The target was an antibiotic biosynthesis monooxygenase domain-containing protein from Actinomycetes, possibly represented by a single domain, and the starting design was a 66-residue minibinder.

Target: MSAVIVVATISPQPGKEDEVRAAILTAIDKVHQEPGCELYALHQSATGNEFVMIEKWETADALKVHGGAPALTELGGAIGGLLAGPLDVKTFTAVPAGDADKGAL

Starting design: GRIITPREIKSKIWFFLGLAQLRGFNKKEQREIAKYMRKEAKKKGKVTYKDLLKIFKEALYIVANQ

Every structure and outcome described here was predicted by computation, and none was measured in an experiment.

The binder laid its first helix across a target surface rich in glycine and leucine. At one end, binder Ser11 and Lys12 hydrogen-bonded to the target backbone around Gly80, while Trp14 rested on the loop from Leu83 to Pro86. In the middle, binder Phe15 sat among target Leu72, Leu75, Gly76, Ile79, Leu83 and Leu87, and binder Leu19 also touched Leu72. Farther along, binder Gln21, Leu22 and Arg23 covered a patch formed by target Leu63, Gly67 and Val89. From the binder's third helix, Tyr49 and Leu53 met the target helix around Thr73.

Each variant was made from the best design so far, called the working design, and compared with it.

## Variant 1: F15S and R23T

F15S with R23T scored far below the starting design and was dropped. No reliable pose emerged, so the new contacts could not be read. Serine removed the binder ring that had lain among the target's leucines and Ile79, a plausible cause, although threonine also replaced the arginine beside target Gly67.

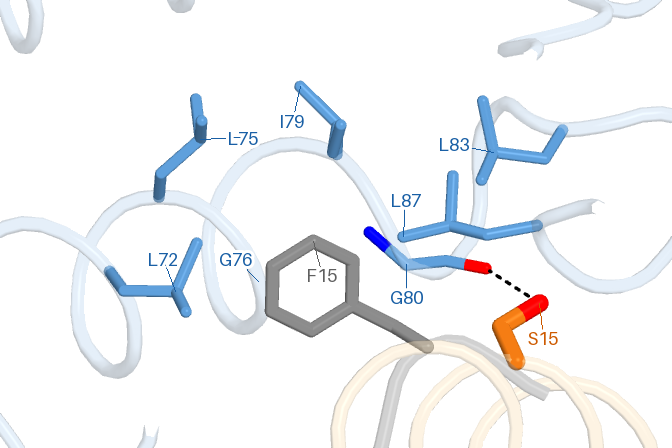
F15S near target Leu72, Leu75, Ile79, Leu83 and Leu87, with the old side chain gray, the new one orange and target residues blue. The close-ups each come from a single predicted structure, whose polar contacts are dashed; the text follows the consensus of the predictions, so the two can differ.

## Variant 2: R23Q

R23Q scored above the starting design and became the working design. Binder Arg23 had only leaned on target Gly67, whereas glutamine kept that contact and added a hydrogen bond to its backbone. Glycine leaves the main chain accessible, and the shorter, neutral amide probably suited that opening.

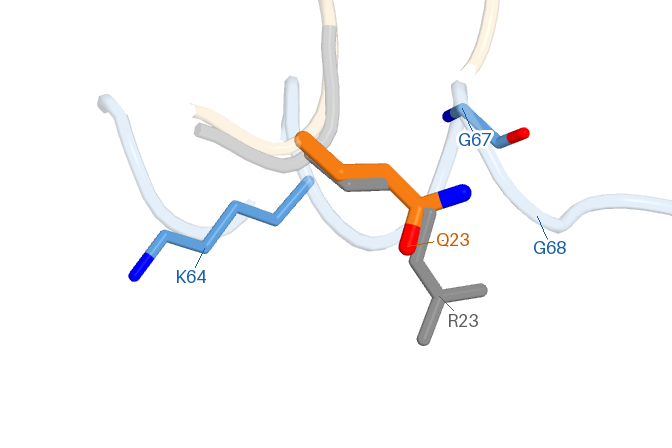
R23Q beside target Lys64, Gly67 and Gly68.

## Variant 3: L22E

With L22E, the score fell far below the working design's. Binder Leu22 had packed against target Leu63, Gly67 and Val89. Glutamate held on to Leu63 and hydrogen-bonded to target His66, but lost the other contacts and came close to target Glu55. Charge repulsion and poorer packing likely outweighed the new bond.

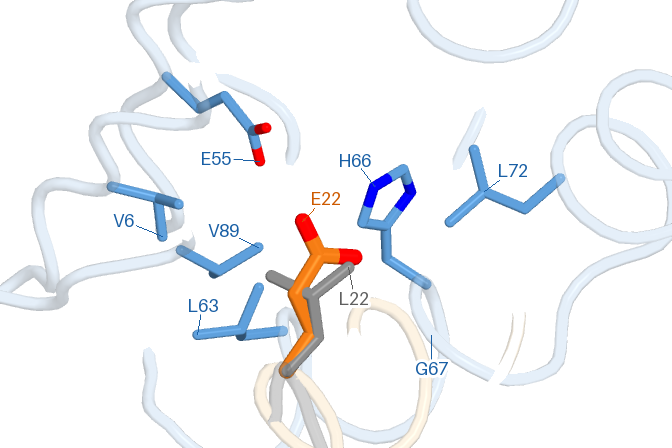
L22E among target Glu55, Leu63, His66, Gly67 and Val89.

## Variant 4: E8Q and L19F

The pairing of E8Q and L19F landed far below the working design. It yielded no trustworthy pose. Binder Glu8 had only grazed target Gly80, while Leu19 had rested on target Leu72. A rigid ring may have crowded the target helix there, but neither mutation was tested alone.

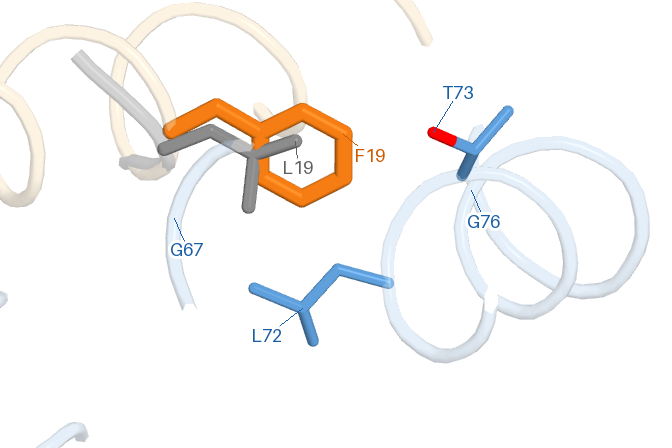
L19F near target Gly67, Leu72, Thr73 and Gly76.

## Variant 5: I9V

I9V scored about level with the working design and was not kept. Neither isoleucine nor valine at this position in the binder's first helix touched the target consistently, so trimming a methyl group presumably left the interface undisturbed.

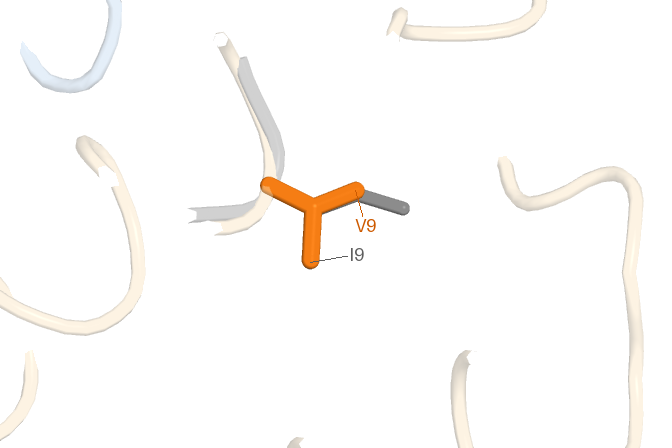
I9V, with no target residue close enough to be drawn.

## Variant 6: K12H and Q21N

Together, K12H and Q21N scored far above the working design, and both were carried forward. Binder His12 gave up lysine's hydrogen bonds to target Gly76 and Gly77 and kept the main-chain bond to Gly80. It also packed on target Gly81 and bonded to its backbone. Binder Asn21 touched target Val89, as glutamine had.

Nearby, binder Ser11 gained a bond to the backbone of target Leu82, and binder Phe15 traded target Leu72 for Gly80. A closer fit to the glycine-rich loop could explain the gain, though the credit belonged to the pair.

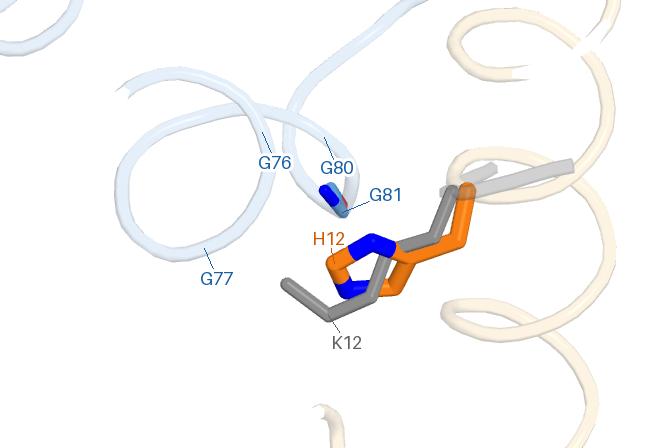
K12H beside target Gly76, Gly77, Gly80 and Gly81.

## Variant 7: N21F

N21F left the score roughly unchanged, and the binder retained Asn21. The ring extended the contact from target Val89 to Lys90 and Thr91. Covering more of this stretch evidently added little.

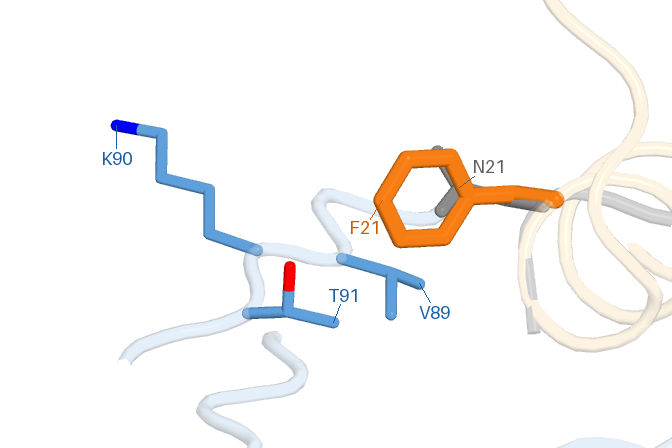
N21F against target Val89, Lys90 and Thr91.

## Variant 8: S11P and F15H

Combining S11P with F15H put the score below the working design's. Binder Pro11 still touched target Gly81 but lacked serine's bonds to the backbone of Gly80, Leu82 and Leu83. Binder His15 reached only target Gly76 and Ile79, losing the leucines. A smaller, polar ring probably suited this hydrophobic site poorly, and proline may also have strained the helix.

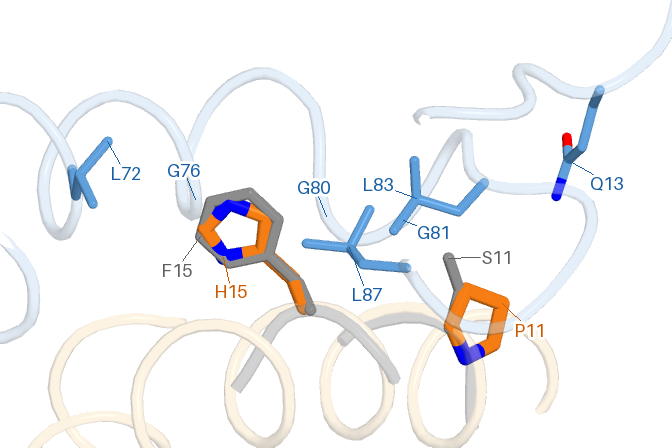
F15H and S11P near target Leu72, Gly76, Gly80, Gly81, Leu83 and Leu87.

## Variant 9: E8A and F15M

The variant carrying E8A and F15M scored below the working design. Binder residue 8 stayed at the fringe, brushing target Gly81. Binder Met15 kept target Leu75, Gly76, Gly80 and Leu83 but missed Ile79 and Leu87. A flexible chain may have filled the site less well than a flat ring, although alanine's share was unresolved.

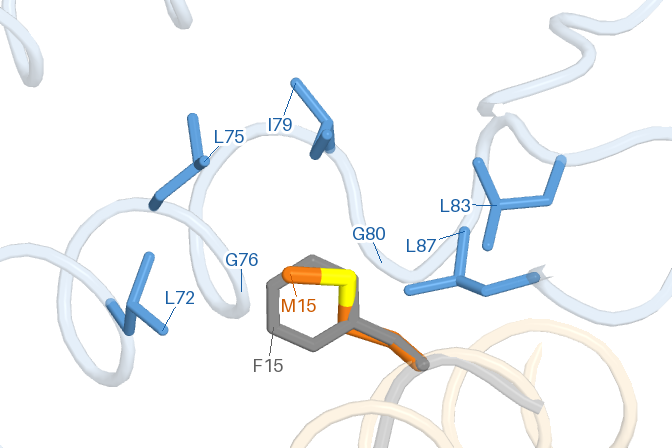
F15M among target Leu75, Gly76, Ile79, Gly80, Leu83 and Leu87.

## Variant 10: W14S

W14S sent the score far below that of the working design. Binder Trp14 had spanned target Leu83, Ala84, Gly85 and Pro86, and serine reached only Pro86. The binder also lost Ser11's bond to target Leu82 and Phe15's contact with target Leu83. The broad indole seemed both to cover the loop and to help seat its neighbors.

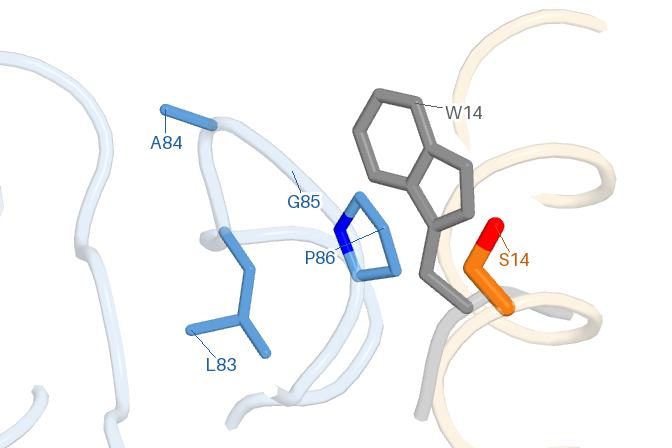
W14S beside target Leu83, Ala84, Gly85 and Pro86.

## Variant 11: S11G and W14F

S11G plus W14F came in below the working design. Binder Gly11 lost serine's hydrogen bonds to the loop, and binder His12 shifted from target Gly81 toward Gly76 and Gly77. Binder Phe14 covered target Gly85 and Pro86 but not Leu83 or Ala84, suggesting that a single ring was too small to span the loop.

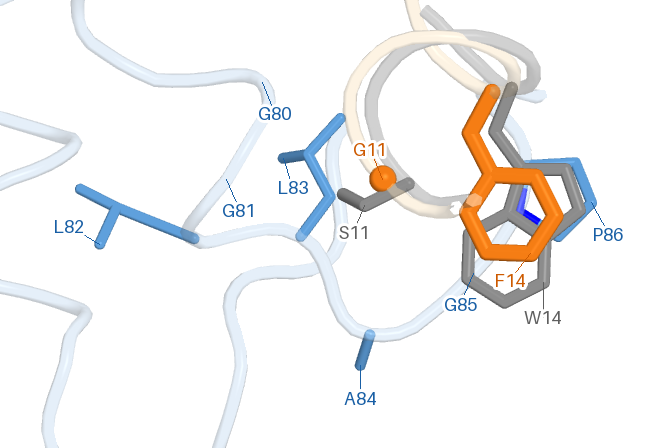
W14F and S11G along the target loop from Gly80 to Pro86.

## Variant 12: R7Y and F15H

A score below the working design's followed from R7Y with F15H. Binder Arg7 had hydrogen-bonded to the backbone of target Leu83, whereas tyrosine made no lasting contact. Binder His15 touched only target Gly76 and Gly80. Histidine had again failed to engage the leucines, though either loss could have contributed.

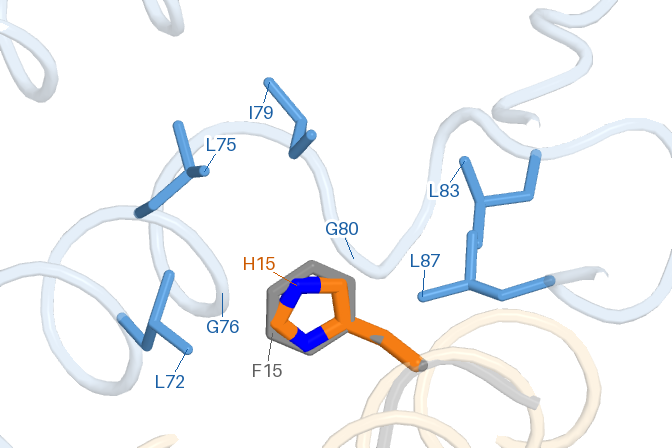
F15H among target Leu75, Gly76, Ile79, Gly80, Leu83 and Leu87.

## Variant 13: E8K and L22F

E8K and L22F together scored below the working design. Binder Lys8 settled against target Gly81, which glutamate had only skimmed. Binder Phe22 kept leucine's contacts with target Leu63, Gly67 and Val89 and added Leu72. With contacts gained at both positions, the interface offered no clear explanation.

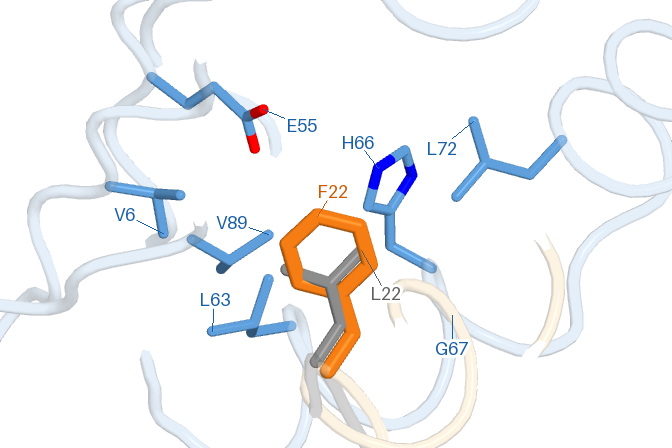
L22F near target Leu63, Gly67, Leu72 and Val89.

## Variant 14: E8P

On its own, E8P dropped the score below the working design's. Proline brushed target Gly80 and Gly81 just as binder Glu8 had, so the contacts did not account for the result. The cost may have come from constraining the backbone near the start of the binder's helix, or from removing the charge.

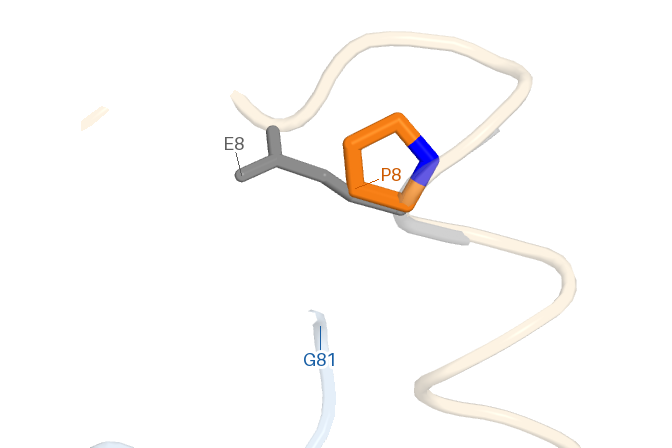
E8P beside target Gly81.

## Variant 15: E8Q and Q23N

With E8Q and Q23N, the design scored below the working one. Binder Gln8 remained peripheral, and binder Asn23 kept both the packing and the backbone bond at target Gly67. Asparagine is shorter and less favorable in helices than glutamine, but the unchanged contacts left the cause open.

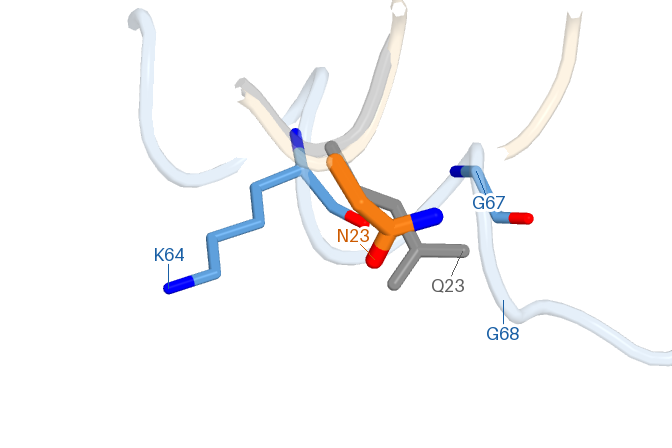
Q23N beside target Lys64, Gly67 and Gly68.

## Variant 16: W14M and L53M

W14M combined with L53M finished far below the working design. Binder Met14 touched target Gly85 and Pro86 but missed Leu83 and Ala84, and binder Ser11 lost its bond to target Leu82. In the third helix, binder Met53 only grazed target Thr73, on which leucine had packed. The uncovered loop echoed the other Trp14 replacements, though both mutations may have mattered.

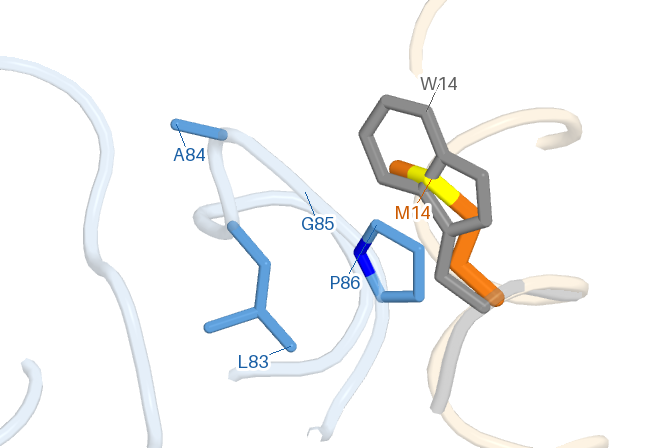
W14M over target Leu83, Ala84, Gly85 and Pro86.

## Variant 17: S11G

S11G alone scored about even with the working design and was not adopted. Binder Ser11's bonds to target Gly80, Leu82 and Leu83 vanished. Binder His12 left target Gly81, bonded to the backbone of Gly76 and packed on Gly77, while binder Glu8 moved against Gly81, perhaps compensating. Serine thus appeared dispensable, which pointed to W14F as the likely source of the drop in variant 11.

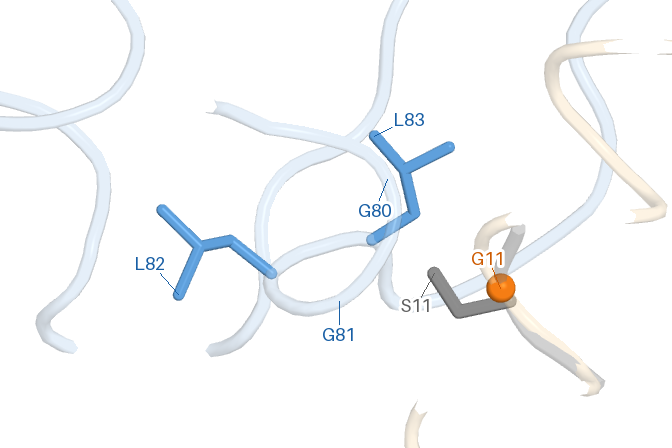
S11G beside target Gly80, Gly81, Leu82 and Leu83.

## Variant 18: F15W and L22K

F15W with L22K scored on a par with the working design, which stayed in place. Binder Trp15 kept all of phenylalanine's contacts, packed on target Leu72 and bonded to its backbone. Binder Lys22 preserved leucine's packing, formed a salt bridge with target Glu55 and hydrogen-bonded to His66.

Lysine's long carbon chain and positive tip seemed to suit this site better than glutamate had. The extra contacts nevertheless brought no net gain, and one mutation may have offset the other.

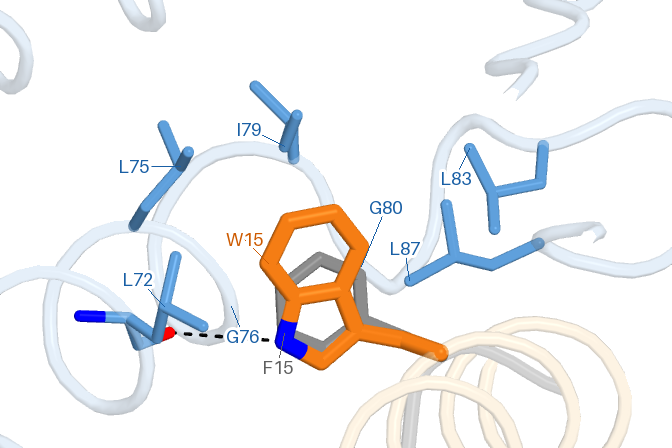
F15W among target Leu72, Leu75, Ile79, Leu83 and Leu87.

## Variant 19: G18F and L22W

Introducing G18F and L22W took the score far below the working design's. Binder Gly18 had scarcely touched target Leu87 and Val89, whereas phenylalanine packed on both and on Leu72. Binder Trp22 added target Val6 and Thr91 to leucine's contacts, while binder Asn21 lost Val89. Two large rings a helical turn apart may have crowded the interface despite touching more of it.

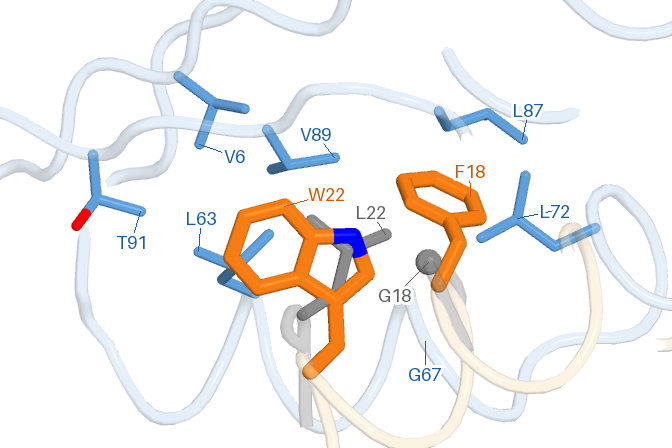
L22W and G18F near target Val6, Leu63, Leu72, Leu87, Val89 and Thr91.

## The final design

The best design overall was variant 6, carrying R23Q, K12H and Q21N. It scored far above the starting design, and its interface was predicted with confidence.

Final design: GRIITPREIKSHIWFFLGLANLQGFNKKEQREIAKYMRKEAKKKGKVTYKDLLKIFKEALYIVANQ

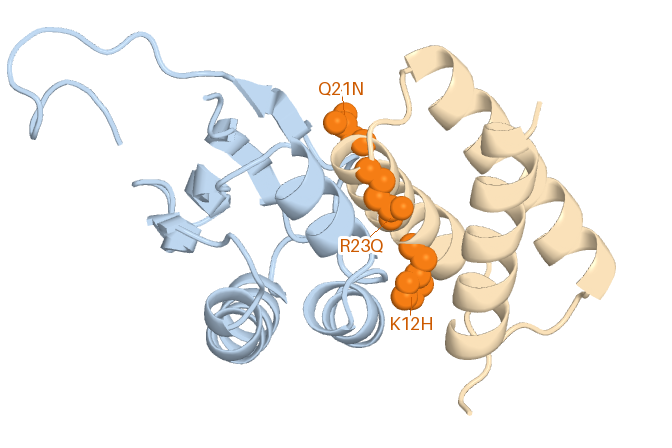
The whole final complex, with the target pale blue, the binder pale orange and the side chains changed from the start as orange spheres.

## What the target wanted

The predictions favored large aromatic side chains at the center of the binder's first helix. The clearest case was Trp14 across target Leu83 to Pro86, since every variant that replaced it scored lower. Binder position 15 did best with phenylalanine or tryptophan among target Leu75, Ile79, Leu83 and Leu87. Smaller residues there always accompanied a drop, though always alongside another mutation.

Around this core, the predictions favored polar groups that could reach exposed target backbone: binder Gln23 at Gly67, and binder His12, introduced with Asn21, at Gly80 and Gly81. Binder position 22 suited leucine against target Leu63 and Val89, with lysine tolerated alongside Trp15. Binder Arg7, Leu19 and Leu53 were never changed alone, nor Tyr49 at all, so their individual value remained uncertain. Binder positions 9, 11 and 21 each accepted a substitution with little effect.

The changes to avoid, on these predictions, were a smaller residue at binder position 14, a negative charge at 22 near target Glu55, proline at 8, and bulky rings at 18 and 22 together. Filling the hydrophobic sites without crowding them appeared to matter more than adding contacts.